# Nanobody substitutions against ribosomal protein mL49

The starting design was a 116-residue nanobody directed at large ribosomal subunit protein mL49 from Tuber. All structures and binding effects described here were computed, and none were measured.

Target sequence: MLPTTNCYIVQRKIEPLPYFVHRTENNNFPVYQEYKAGGNKLQTRIRRVEGNLQFLRDQIESALRMEKGQVKISSLAGHVIVKGRRRDEIVRFLSDLGF

Starting nanobody: QVQLQESGGGLVQAGGSLRLSCVASGRNFSDSMGVWFRQAPGKERKFVAAIYKKGRTAAESVKGRFTISRDNAKNTVHLQMNSLKPEDTAVYYCHSFYFKDPKHYWGKGTQVTVSS

Folding the sequences together gives this model.
């Protein structure tokens, strides 16, 4: 079940999302379109994520209908990395959650 | 172990303001997400606002009117409610969630009643 306004339903209880995405100092979403060497491996990076990065990864996989393995996490850096050019979709997703 | 105590509720006329406080004991709020929910009579509990470190979120229905803040020295989270409307009438619950030790803690709630 997709959460509404920074919360989700677990076993008929409403709880806050188990992660937080911090906006930048300029109040922008920390979502960046990146190109790997050679330019043919596009990815979109979500930065400034704290908490359960796996939860966010799973939400994005479901919401963007992505295959397993197309969304990765970097727990040390607090990043979620999404295959492809997905910036607008991810910004909309985060905005709809209330971030 | 962790206890949350809300205060600051009461009866106020429409257009007025209230400031809710939630004091935590047993654990530091600075390491948690502080959250306010509210529940109107006969309705399901709804998200109001959250704060984690310097980050803040708020439900669309209260954006621009309600401001969540935190005083780490007093281990307290506040909800400043301005331009109150009768539809803001509810029991307001403080909630705390710790990411590193994922535990959920709830206060007992404080009543806010907004009269016309």
């Amino acid at each position: 079940m997709l959460p509404t306004t920074n919360c989700y339903i677990v076993q008929r209880k409403i709880e806050p999302l188990p992660y937080f995405v911090h906006r930048t100092e300029n109040n922008n979403f920390p979502v960046y379109q990146e190109y790997k060497a050679g330019g043919n491996k596009l990815q979109t990076r979500i930065r400034r994520v704290e908490g359960n990065l796996q939860f966010l990864r799973d939400q994005i996989e479901s919401a963007l209908r992505m295959e397993k393995g197309q969304v990765k996490i970097s727990s040390l850096a607090g990043h979620v990395i999404v295959k492809g050019r997905r910036r607008d979709e991810i910004v909309r997703f985060l905005s709809d959650l209330g971030f | 172990q962790v206890q949350l105590q809300e205060s600051g509720g009461g009866l106020v006329q429409a257009g007025g303001s209230l400031r809710l406080s939630c004091v935590a004991s047993g654990r530091n709020f600075s390491d948690s997400m502080g959250v306010w929910f509210r529940q109107a009579p006969g309705k399901e509990r709804k998200f109001v606002a959250a704060i984690y470190k310097k980050g803040r979120t708020a439900a669309e229905s209260v954006k621009g009117r309600f401001t969540i803040s935190r005083d780490n020295a007093k281990n307290t989270v506040h909800l400043q409610m301005n331009s109150l409307k009768p539809e803001d009438t509810a029991v307001y619950y403080c909630h705390s969630f710790y990411f590193k030790d994922p535990k959920h803690y709830w206060g007992k709630g404080t009543q806010v009643t907004v009269s016309s």

Residues are numbered sequentially along each chain, not by an antibody scheme.

The nanobody sat mainly against the target stretch from I14 to H22. In CDR2, Y52 packed against target F20, H22 and E50, K53 formed a salt bridge with E50, and T57 hydrogen-bonded to target N6. In CDR3, F97 met target P18, while F99 covered P18, Y19, F20 and G51. Binder M33, V35, F37, H95 and H104 gathered around target P16, and framework F47 lay on target T5 to C7.

Each step was compared with the parent sequence, the best design up to that point, which changed only where stated.

## Step 1: K53R

K53R left predicted binding essentially unchanged. Arginine kept the salt bridge with target E50 but gave up lysine's packing against H22. Either positive side chain appeared able to serve this acidic site, and the parent sequence retained K53.

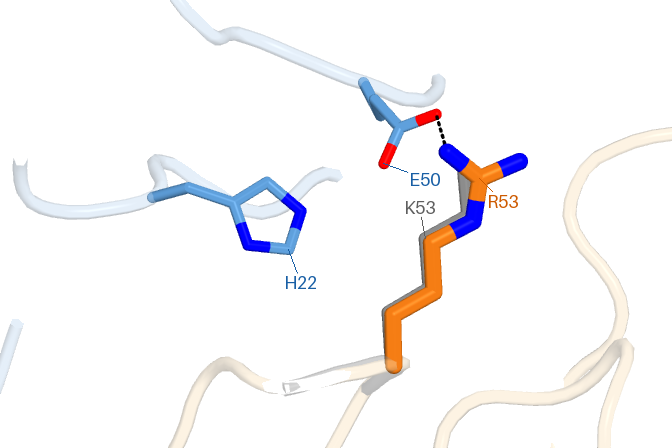
K53R beside target H22 and E50, with the old side chain in gray, the new one in orange and target residues in blue. In every panel, a dashed line is a polar contact in that particular model; the text counts only contacts that most of the models share.

## Step 2: K53S+A59Y

With K53S+A59Y, the nanobody was predicted to bind far more weakly. No reliable binding position emerged. Serine lacks the charge and reach that let K53 pair with target E50, while tyrosine added bulk where A59 had only grazed target T5. Either change could have been responsible.

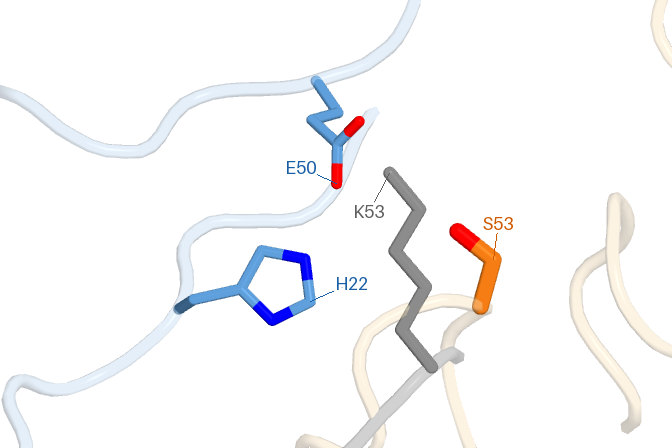
K53S near target H22 and E50, with the variant overlaid on the earlier design's pose.

## Step 3: Y52L

Y52L was predicted to weaken binding sharply. Tyrosine had lain against target F20, H22 and E50, and with leucine the complex had no dependable arrangement. Leucine is hydrophobic but shorter and branched, so a flat ring probably suited the two target rings better.

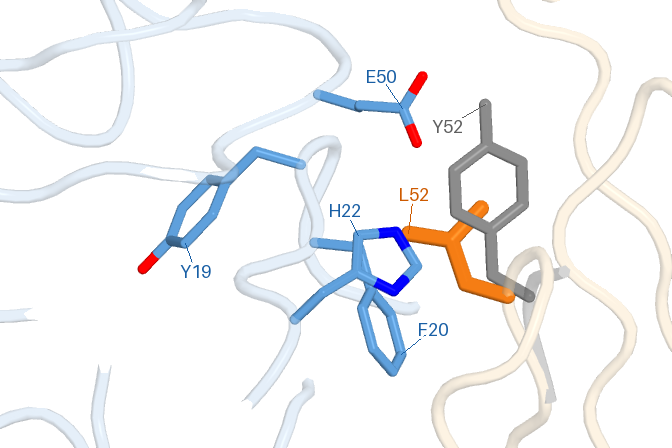
Y52L among target Y19, F20, H22 and E50, superimposed on the earlier design's pose.

## Step 4: A58Y+F97S

Predicted binding was stronger with A58Y+F97S. Binder A58 had brushed target T5 and G98, and tyrosine brushed only T5. Serine gave up the packing of F97 on target P18, while binder F99 gained contact with target E50. These contacts did not readily explain the gain, and neither substitution was tested alone. Both entered the parent sequence.

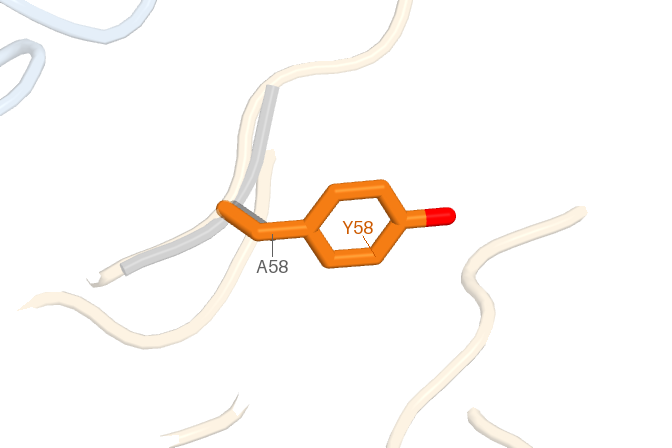
A58Y, with no target residue close enough to be drawn.

## Step 5: Y52L+R56M

The modelled interface deteriorated greatly with Y52L+R56M. The nanobody again lacked a well-defined position once the ring against target F20, H22 and E50 was removed. Binder R56 had been only marginally in contact with F20. Because Y52L had caused a similar loss alone, this showed little about methionine beyond its failure to compensate.

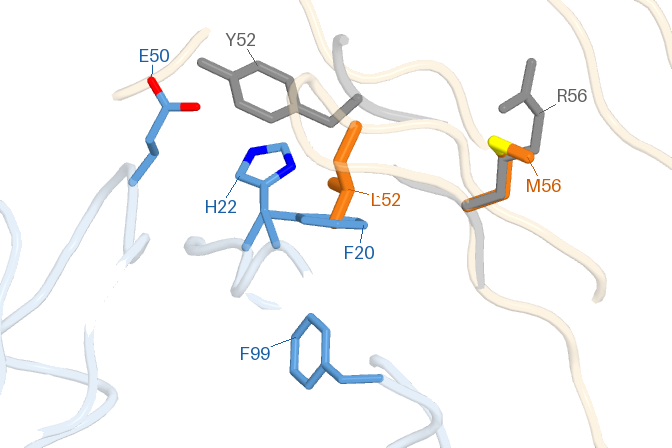
Y52L+R56M near target F20, H22, E50 and F99, laid over the earlier design's pose.

## Step 6: H95L+F99T

H95L+F99T was predicted to destabilize the complex. Leucine still packed on target P16, as histidine had, but threonine made no lasting contact where binder F99 had covered target P18, Y19, F20, E50 and G51.

Other contacts shifted too. Binder M33 left P16, F47 traded target T5 and N6 for R12, F37 reached target E15, and T57 hydrogen-bonded to R12. Loss of the broad phenylalanine surface was the likelier cause, although the substitutions were not separated.

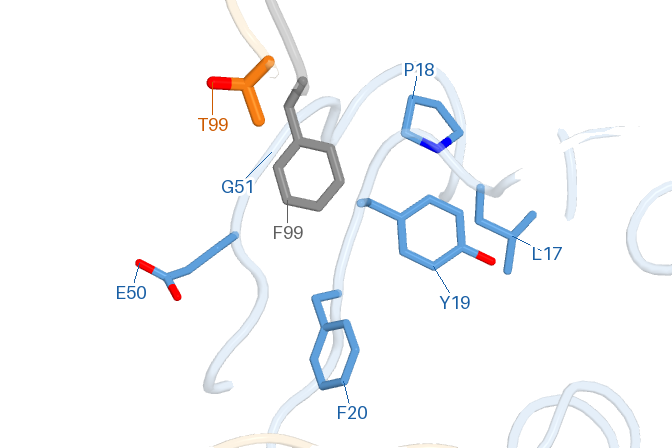
F99T beside target L17, P18, Y19, F20, E50 and G51.

## Step 7: Y52M+T57P

The Y52M+T57P variant was predicted to bind much more weakly. It could not be placed on the target with confidence. Methionine replaced the ring at 52 with a flexible chain. Proline removed the hydroxyl and backbone NH of T57, which had hydrogen-bonded to target N6 and packed on target F20, G98 and F99. Both changes plausibly disturbed the fit of CDR2.

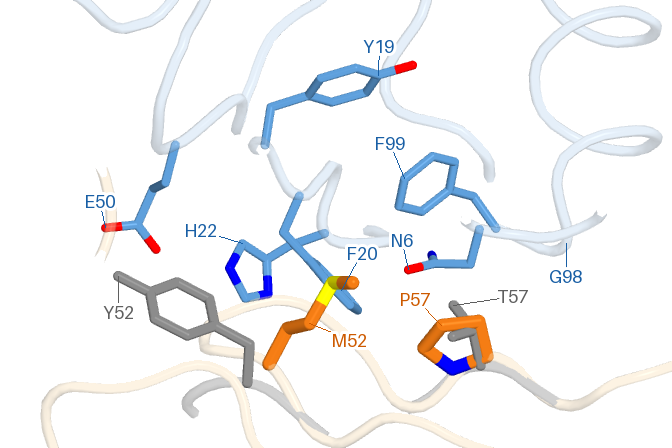
Y52M+T57P near target N6, F20, H22, E50, G98 and F99, overlaid on the earlier design's pose.

## Step 8: V35L+Y52L

For V35L+Y52L, predicted binding was far weaker. Binder V35 had packed on target P16, but the variant had no trustworthy pose in which to assess the larger leucine. The missing ring at 52 was probably enough to account for the result.

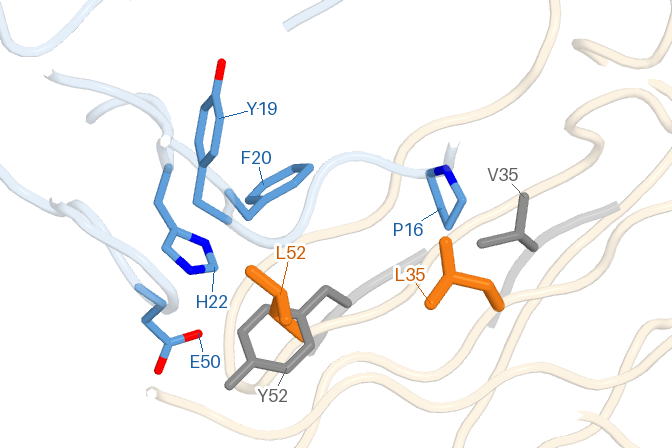
V35L+Y52L with target P16, Y19, F20, H22 and E50.

## Step 9: G55S

G55S was predicted to destabilize the complex severely. Glycine had made only glancing contact with target F20 and H22, yet serine left the binding position unresolved. Glycine can adopt backbone angles that other residues tolerate poorly, so it may have shaped the CDR2 turn. A residue with few contacts could evidently still matter.

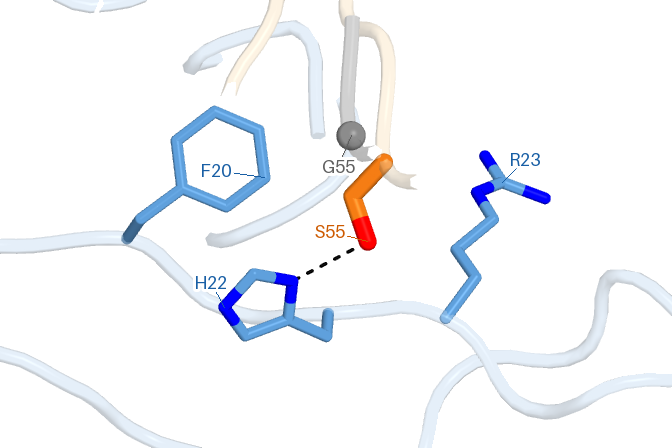
G55S near target F20, H22 and R23.

## Step 10: Y52V+G55Q

Y52V+G55Q was predicted to weaken binding drastically. No convincing complex formed in the model. Valine offered much less surface than tyrosine to target F20, H22 and E50, and glutamine replaced the nearby glycine. Given steps 3 and 9, either change might have sufficed.

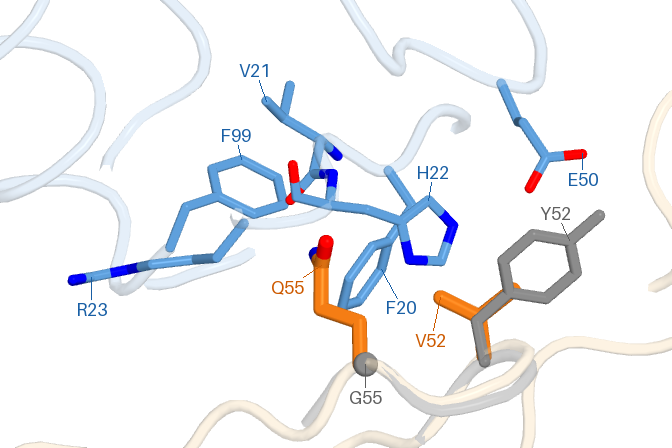
Y52V+G55Q near target F20, H22, R23 and E50, superimposed on the earlier design's pose.

## Step 11: Y52D

With Y52D, the modelled interface deteriorated sharply. The nanobody's placement again became uncertain. Aspartate removed the ring that had packed on target F20 and H22, and probably added repulsion by bringing a negative charge close to target E50.

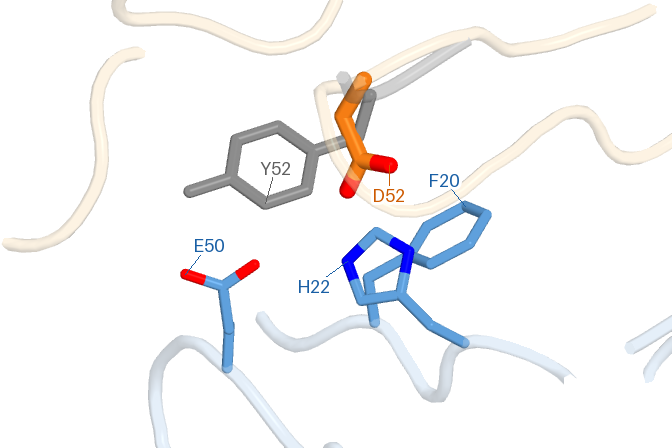
Y52D beside target F20, H22 and E50, laid over the earlier design's pose.

## Step 12: Y52F+Y58G

Predicted binding stayed about the same with Y52F+Y58G. Phenylalanine kept all three of tyrosine's partners, target F20, H22 and E50, suggesting that the ring mattered more than the hydroxyl. At 58, a faint contact with target T5 gave way to an equally faint one with G98. Unless the two effects cancelled, the Y58 side chain contributed little. The parent sequence kept both tyrosines.

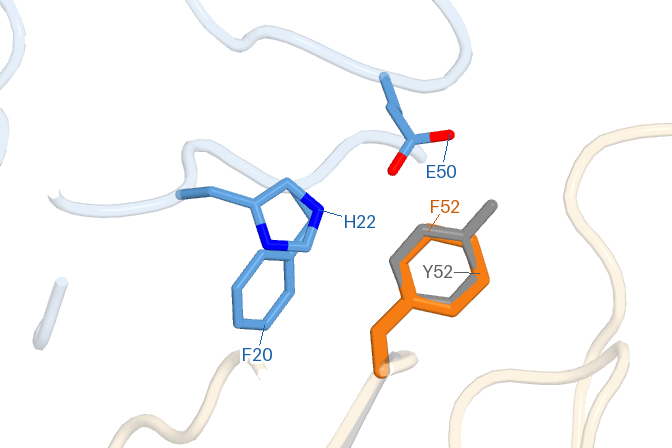
Y52F beside target F20, H22 and E50.

## Step 13: Y52H+R56Y

The nanobody was predicted to bind far more weakly after Y52H+R56Y. It had no reliable pose. Histidine is aromatic, but smaller and more polar than tyrosine, and may have packed poorly against target F20 and H22. The bulky tyrosine at 56, where arginine had only skimmed F20, could also have contributed.

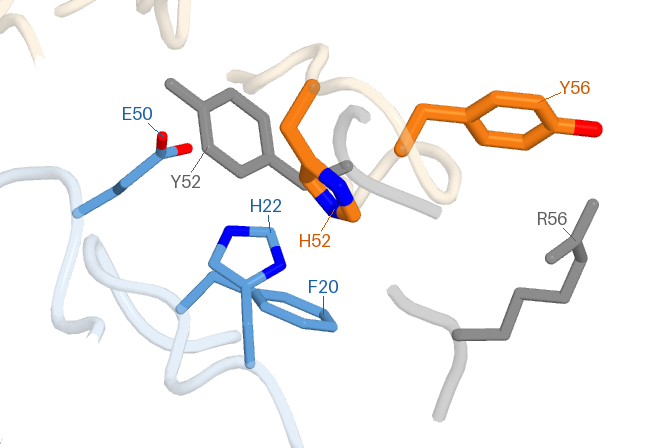
Y52H+R56Y near target F20, H22 and E50.

## Step 14: T57R

T57R was predicted to strengthen binding greatly. Threonine had hydrogen-bonded to target N6 and packed on target N6, F20, G98 and F99. Arginine left N6, kept the other three, added packing on target L17 and L97, formed a salt bridge with E15 and hydrogen-bonded to the L97 backbone. Its long aliphatic stem and charged tip seemed well matched to a hydrophobic patch with an acid and a backbone carbonyl within reach.

Binder Y58 also gained a backbone-to-backbone hydrogen bond with target G98. Binder F37 and F47 now packed on E15, with F47 leaving target T5 to C7. T57R joined the parent sequence.

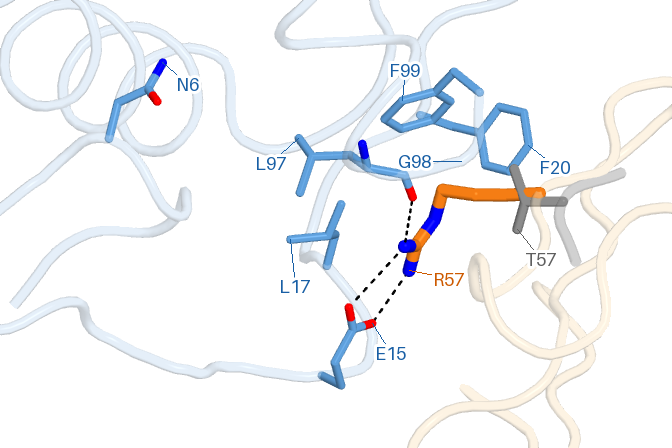
T57R among target N6, E15, L17, F20, L97, G98 and F99.

## Step 15: Y52F+G55N

Predicted binding was much weaker with Y52F+G55N. Phenylalanine again held target F20, H22 and E50. Asparagine packed on F20 and H22, which glycine had hardly reached, and hydrogen-bonded to H22, while binder M33 gained packing on F20. The added contacts did not explain the loss. Since Y52F had been tolerated in step 12, G55N was the likelier cause, perhaps through strain in the turn.

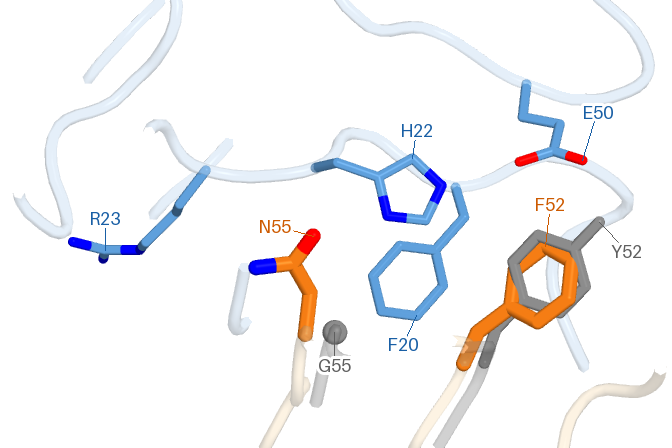
Y52F+G55N with target F20, H22, R23 and E50.

## Step 16: R56L+S97Y

The modelled interface improved with R56L+S97Y. Leucine, like arginine, only brushed target F20 and G98. Tyrosine packed on target P18, whereas serine had merely grazed P16, and binder M33 moved from P16 to F20. Aromatic rings often pack well on proline, making Y97 a plausible contributor, but its effect was not isolated. Both substitutions were carried forward.

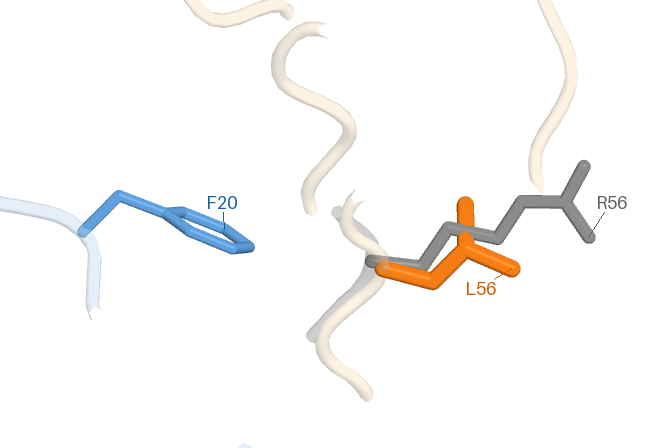
R56L near target F20.

## The resulting design

The best design came from step 16 and differed from the start by R56L+T57R+A58Y+F97Y. It was predicted to bind far more tightly than the starting nanobody, and its interface was modelled with confidence.

Final nanobody: QVQLQESGGGLVQAGGSLRLSCVASGRNFSDSMGVWFRQAPGKERKFVAAIYKKGLRYAESVKGRFTISRDNAKNTVHLQMNSLKPEDTAVYYCHSYYFKDPKHYWGKGTQVTVSS

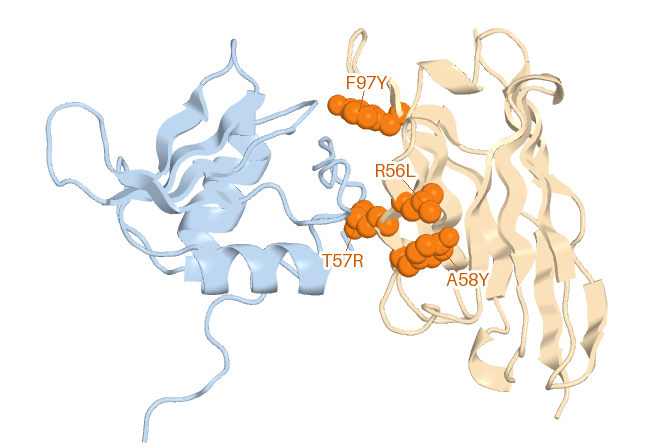
The whole final complex, with the target in pale blue, the binder in pale orange and side chains that differ from the start as orange spheres.

## What the predictions favored

The target offered mostly loop surface, centred on E15 to H22 and flanked by E50 and G98. The predictions favored arginine at binder position 57, reaching target E15 and the L97 backbone while packing on L17 and F20. They also favored tyrosine or phenylalanine at 52 against target F20 and H22, glycine at 55, and lysine or arginine at 53 opposite target E50.

In CDR3, they supported keeping phenylalanine at 99 over target P18 to F20. Tyrosine at 97 fitted against P18, though a ring there was not essential, as step 4 showed. Binder F37, H95 and W106 enclosed target P16 in the final model. Position 58 bonded through its backbone and, like 56, showed no clear side-chain requirement.

The predictions argued most strongly against aliphatic or acidic residues at 52 and against replacing G55, even when the replacement added contacts. Histidine at 52, serine at 53, proline at 57 and threonine at 99 were also disfavored, but only in combination with other substitutions.